Changes to a minibinder against an Actinomycetes MABP domain

The binder covered a stretch of the target's surface built from strands, their neighboring loops and a short helix, with hydrophobic side chains near the middle and polar groups around them. The target was an MABP domain-containing protein from Actinomycetes, possibly just one domain of it, and the binder had 73 residues. All structures and outcomes here were computed rather than measured, and real binding may differ.

Target sequence: MSGVTNLTVLVDDEPTPDGWIKIGKDLNAGAGGAYLYFAYEKGSGAPITNIIFLLSKDESAPPSYHRIDVDLNKGAGGAYIYAAFTREAHLGSPIDDLDVILGDNSGIQPQAPWRRIDVDLNKGAGGKYVYLVYRNA

Starting binder: QSKDDDDDDYDFFKQYLRYLEAQYKQYLSPFLNVLNSPDVSKEEIMAWFQWFAKRMKKLERLKRKARKAAKKQ

From the binder's first helix, Gln26 and Tyr27 lay against target Ile52 and hydrogen-bonded to the backbone of target Phe53. From the second, Trp48 rested on target Pro62, Pro63, Tyr65 and Leu91, and Trp51 on target Leu54, Ala61 and Pro62. Each round altered the best design so far, called the baseline, and was compared with it.

Round 1. Leu20Trp/Val34Asn changed the first helix, where binder Leu20 had grazed target Leu55 and binder Val34 had grazed target His90 and Leu91. The pair was disfavored by the calculation. No reliable pose emerged, so neither new side chain could be assigned contacts. Added bulk or a polar group beside a leucine may have been at fault.

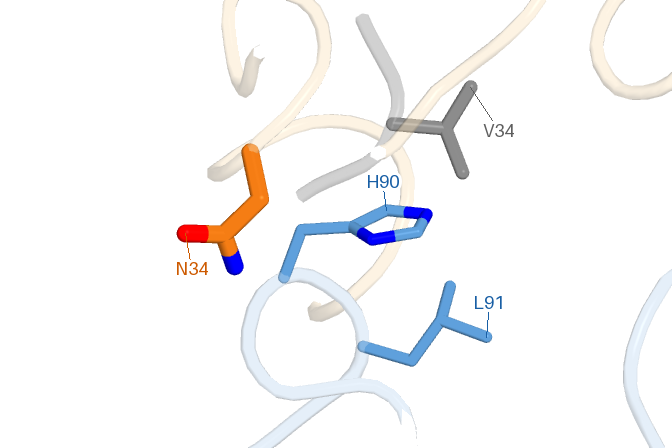
Val34Asn near target His90 and Leu91, with the variant laid onto the earlier pose, the old side chain gray, the new one orange and target residues blue. The close-ups each come from a single predicted structure, whose polar contacts are dashed; the text counts only contacts that most of the models share.

Round 2. Arg55Gln, in the second helix, replaced an arginine that lay against target Glu59 and formed a salt bridge with it. This design came out far ahead in the prediction and became the baseline. Gln55 hydrogen-bonded to the same glutamate, suggesting that a shorter, neutral donor sufficed. The pose also moved: binder Trp51 left target Leu54, while binder Lys3 reached target Asp71, Asn73 and Gly77. The gain may therefore have reflected the overall fit.

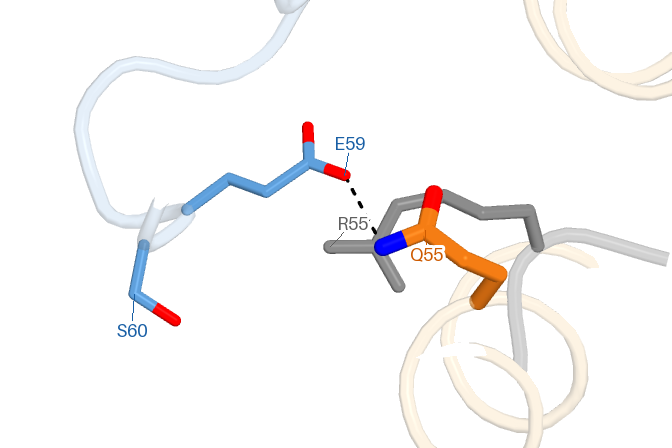
Arg55Gln with target Glu59 and Ser60.

Round 3. Tyr19Asn/Pro30Val changed the first helix. In the baseline, binder Tyr19 leaned on and hydrogen-bonded to target Glu59, and binder Pro30 brushed target Asn50, Tyr65 and Leu91. By the model, the variant was less likely to bind. In a shifted pose, Asn19 met target Val119 and Asp120, Val30 touched target Tyr65, and binder Lys3 lost its hold. Neither change could be blamed separately.

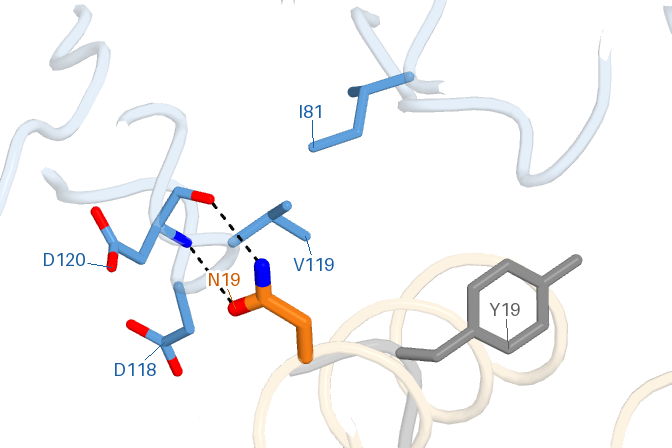
Tyr19Asn with target Ile81, Asp118, Val119 and Asp120, the old binder laid onto the new pose.

Round 4. Leu32Met altered a first-helix residue that had no stable contact with the target. It came out behind in the prediction. Met32 made none either, yet the binder moved, bringing its Tyr24 onto target Leu55 and releasing its Lys3. Contacts at the changed position offered no explanation.

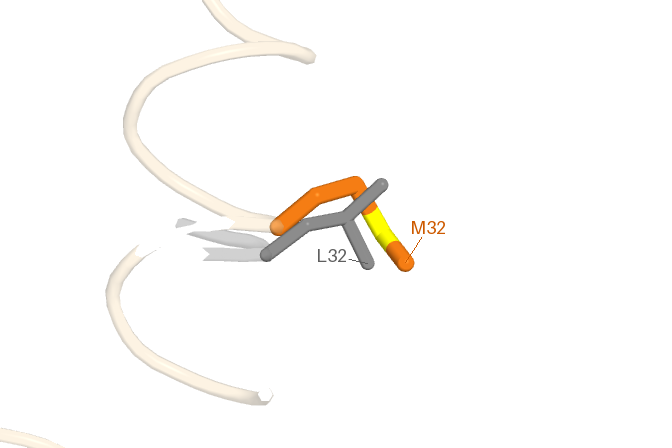
Leu32Met, with no target residue near enough to draw.

Round 5. Lys25Arg/Gln26Gly changed neighbors in the first helix. Binder Lys25 had only skimmed target Asp118, whereas Gln26 lay against target Ile52, Phe53 and Val119 and hydrogen-bonded to the Phe53 backbone. The calculation strongly disfavored the pair. The binder shifted, and neither new residue held onto the target. Glycine lacks a side chain and tends to weaken helices, making it the likelier cause, though it was not tested alone.

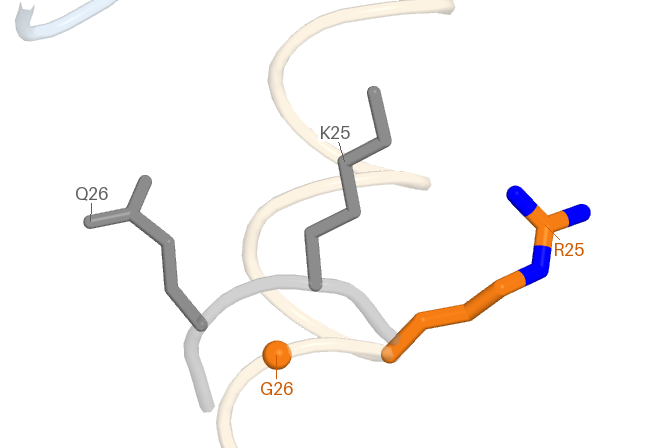
Lys25Arg/Gln26Gly, the old binder laid onto the new pose, with no target residue near enough to draw.

Round 6. Glu44Asp/Gln55Thr shortened two side chains in the second helix, which had hydrogen-bonded to target His90 and Glu59, respectively. The design fell far behind in the prediction and had no dependable pose. Either shorter residue might have failed to reach its partner, but this round could not separate them.

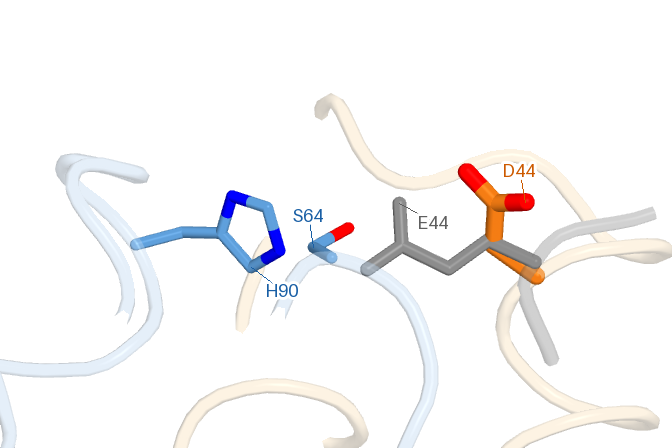
Glu44Asp with target Ser64 and His90.

Round 7. Lys58His replaced a second-helix lysine that lightly touched target Ser56. The model judged the variant less likely to bind. His58 settled against that serine, and the shifted pose restored binder Trp51 to target Leu54 while detaching binder Lys3. Closer packing brought no benefit, perhaps because a flexible, positive side chain better suited the neighborhood of target Glu59.

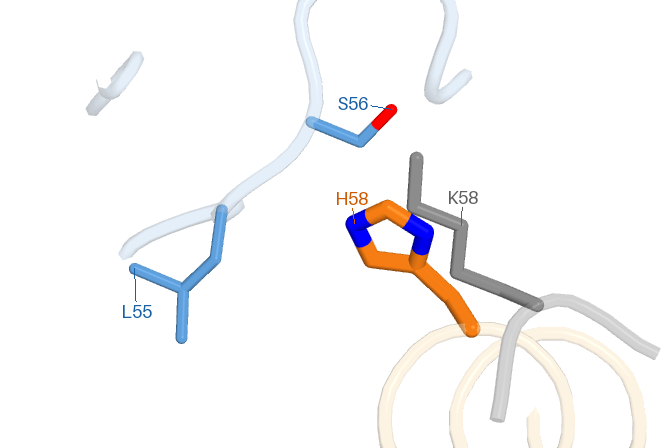
Lys58His with target Leu55 and Ser56.

Round 8. Pro30Val/Trp48His changed both helices. Binder Pro30 had brushed target Asn50, Tyr65 and Leu91, and Trp48 had covered target Pro62, Pro63, Tyr65 and Leu91. The combination was heavily disfavored by the calculation. In the altered pose, Val30 touched target Ile52 and Tyr65, while His48 retained only target Pro63, hydrogen-bonding to its backbone. The smaller, more polar ring probably covered this hydrophobic patch poorly, although the valine may have contributed.

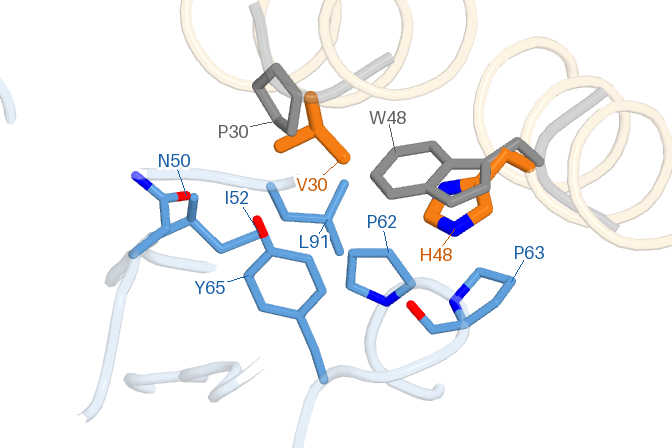
Pro30Val/Trp48His with target Asn50, Ile52, Pro62, Pro63, Tyr65 and Leu91.

Round 9. Tyr27Ile/Gln55Asp also involved both helices. Binder Tyr27 had rested on target Ile52 and Leu54 and hydrogen-bonded to the Phe53 backbone, while binder Gln55 bonded to target Glu59. By the model, binding became much less likely. The pose shifted, Ile27 merely grazed target Ile52 and Pro62, and Asp55 found no steady partner. Isoleucine offers no side-chain hydrogen bond and aspartate would tend to repel glutamate, so both changes could have hurt.

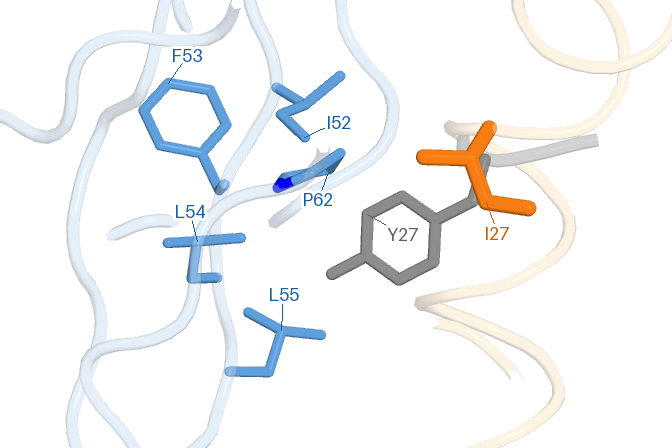
Tyr27Ile with target Ile52, Phe53, Leu54, Leu55 and Pro62.

Round 10. Pro30Ser/Asn33Phe replaced the first-helix proline beside target Asn50, Tyr65 and Leu91, and an asparagine that hydrogen-bonded to the backbone of target His90. The result came out far behind in the prediction, with no trustworthy pose. Phenylalanine could not have supplied that bond, and serine may have altered the helix's shape, but the cause remained unresolved.

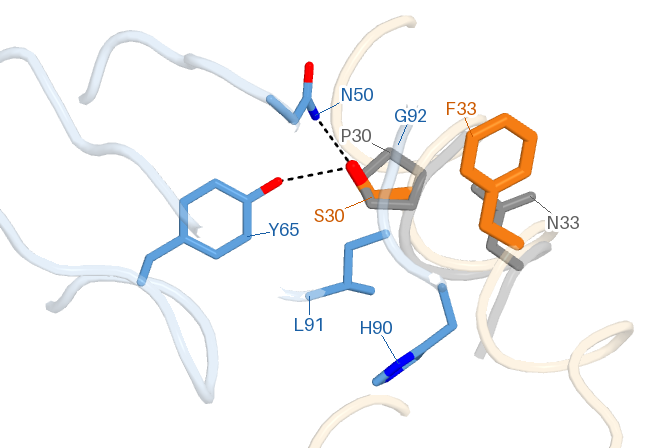
Pro30Ser/Asn33Phe with target Asn50, Tyr65, His90, Leu91 and Gly92.

Round 11. Arg18Glu reversed the charge of a first-helix residue lying against target Leu55 and Lys123. The calculation disfavored it. Glu18 made no lasting contact, despite the nearby lysine, and binder Lys3 came away as the pose moved. A negative charge may have been unwelcome near target Asp120.

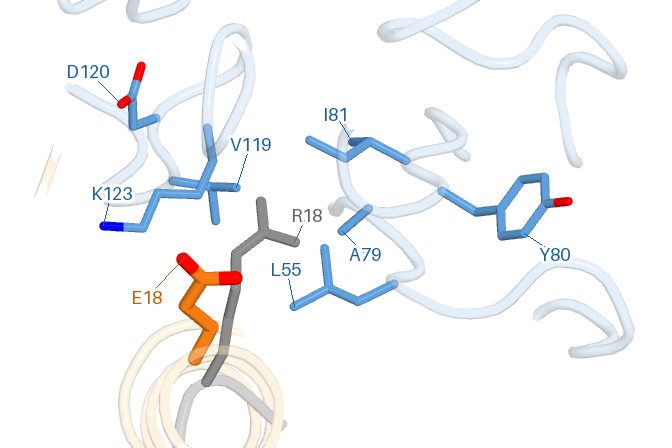
Arg18Glu with target Leu55, Val119, Asp120 and Lys123 among the residues drawn.

Round 12. Arg18Asn placed a small, neutral amide at the same position against target Leu55 and Lys123. It came out about level in the prediction, and the baseline stayed. Asn18 touched and hydrogen-bonded to target Lys123. Together with the previous round, this suggested that positive charge was dispensable here, whereas negative charge was poorly tolerated.

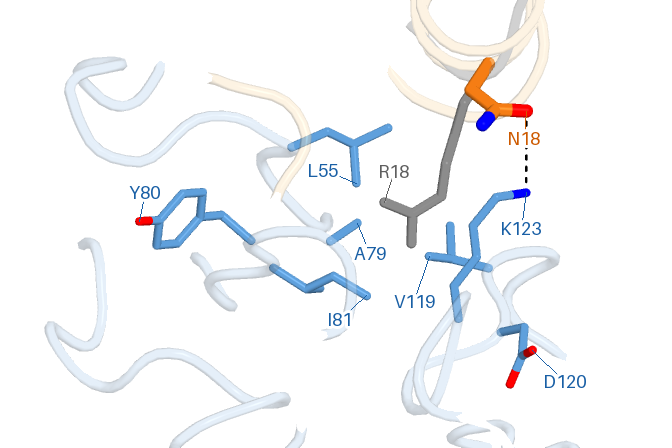
Arg18Asn with target Leu55, Val119, Asp120 and Lys123 among the residues drawn.

Round 13. Lys3Glu changed the binder's N-terminal loop. Lys3 had formed a salt bridge with target Asp71, hydrogen-bonded to the Asn73 backbone and lain against Asn73, Gly77, Gly78 and Tyr80. By the model, the variant was about as likely to bind, and it was not kept. Glu3 had no steady contact at all. The lysine's interactions thus appeared to contribute little, and their loss probably did not explain the earlier setbacks.

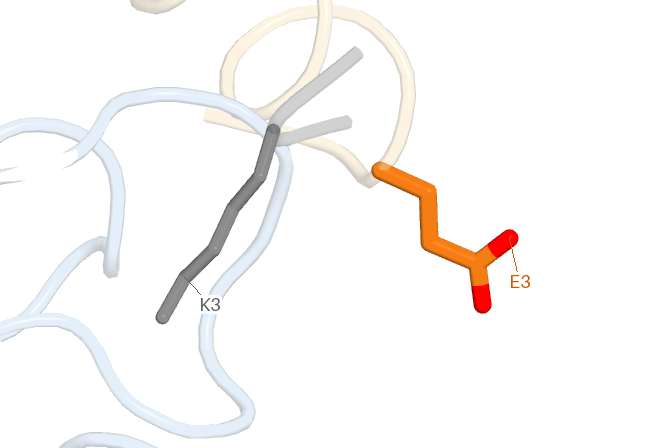
Lys3Glu, the old binder laid onto the new pose, with no target residue near enough to draw.

Round 14. Lys3Pro/Pro30Val replaced that same lysine at target Asp71 and the first-helix proline near target Tyr65. The calculation strongly disfavored the design. Pro3 stayed clear of the target and Val30 touched target Tyr65. As the pose shifted, binder Arg18 left target Leu55 and Lys123, and binder Tyr19 lost its bond to target Glu59. Since the lysine had seemed expendable, suspicion fell mainly on position 30.

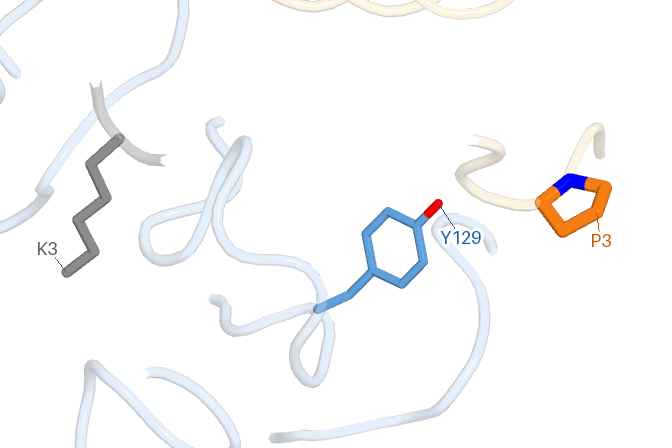
Lys3Pro with target Tyr129, the old binder laid onto the new pose.

Round 15. Lys3Tyr/Pro30Leu put larger hydrophobic groups at the same binder positions, near target Asp71 and Tyr65. This pair finished far behind in the prediction. Tyr3 found no stable partner, Leu30 rested on target Leu91, and binder Arg18 and Tyr19 again lost those contacts. Proline may have given the first helix a useful bend that extra packing could not replace, although it was never changed alone.

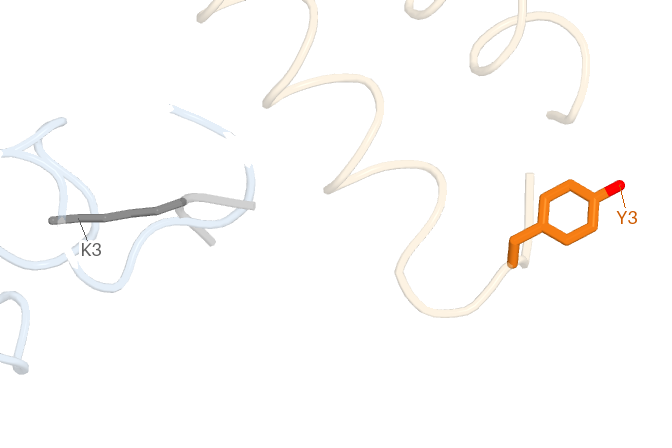
Lys3Tyr, the old binder laid onto the new pose, with no target residue near enough to draw.

Round 16. Glu44Asp, now on its own, shortened the second-helix residue that hydrogen-bonded to target His90. The model found it much less likely to bind. Asp44 made no steady contact, and the binder shifted. Because the charge was unchanged, reach was probably what mattered. This change could by itself have accounted for round 6, leaving the effect of Gln55Thr unknown.

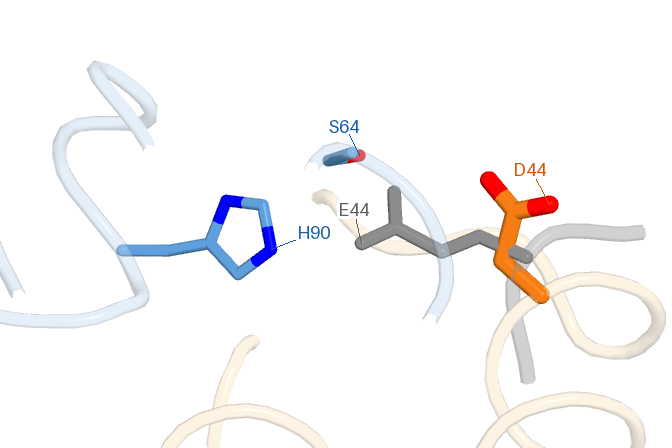
Glu44Asp with target Ser64 and His90.

Round 17. Tyr19Asn/Asn33Arg changed first-helix residues that had hydrogen-bonded to target Glu59 and to the backbone of target His90, respectively. The pair was favored by the calculation and became the baseline. Asn19 had no steady contact, while Arg33 lay along target His90, Leu91 and Gly92. In the new pose, binder Gln23 met target Val119 and Lys123, binder Tyr24 reached target Leu55, and binder Lys3 let go. Arginine's long side chain plausibly covered more of this edge, but neither change was isolated.

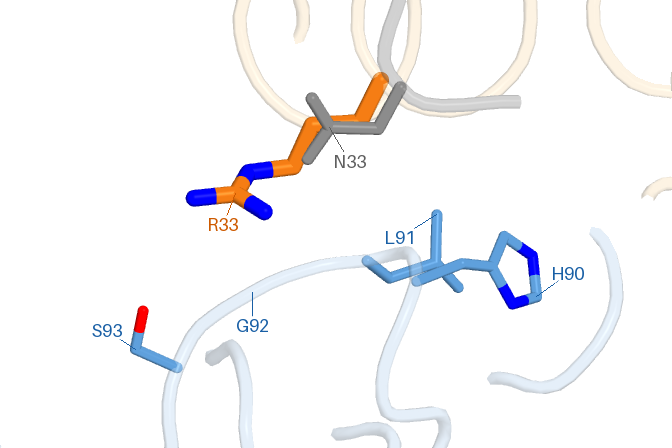
Asn33Arg with target His90, Leu91, Gly92 and Ser93.

The best design overall carried Tyr19Asn/Asn33Arg/Arg55Gln. It came out far ahead of the starting binder in the prediction, with a confidently modelled interface.

Final binder: QSKDDDDDDYDFFKQYLRNLEAQYKQYLSPFLRVLNSPDVSKEEIMAWFQWFAKQMKKLERLKRKARKAAKKQ

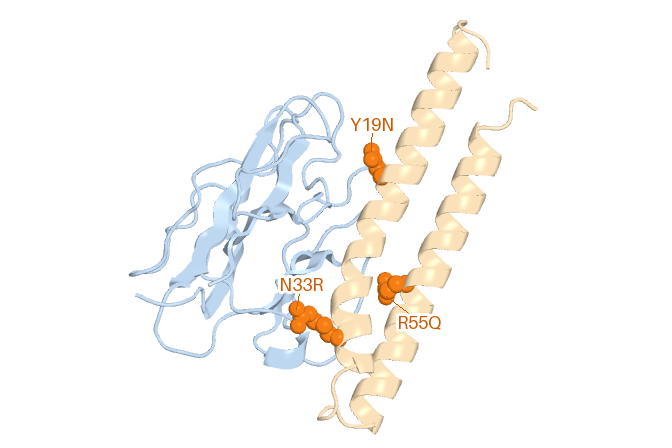
The final complex, with the target pale blue, the binder pale orange and side chains that differ from the start as orange spheres.

The predictions favored a core of large aromatic side chains: binder Trp48 over target Pro62, Pro63, Tyr65 and Leu91, and binder Trp51 over target Leu54, Ala61 and Pro62. Alongside them, binder Gln26 and Tyr27 combined packing on target Ile52 with hydrogen bonds to the Phe53 backbone. Designs that shrank positions 26, 27 or 48 fared far worse, though always with a second change, and Trp51 went untested.

Around that core, the predictions favored polar side chains of suitable length. Target His90 was best met by glutamate at binder position 44, with Val40 nearby and, less certainly, arginine at 33. Target Glu59 was better served by glutamine than arginine at binder position 55, with binder Lys54 and Lys58 supplying salt bridges in the final pose. The changes to avoid, by the model, were aspartate at binder position 44, glutamate at 18, histidine at 58, methionine at 32 and probably replacement of Pro30. Contacts from the binder's N-terminal loop appeared optional.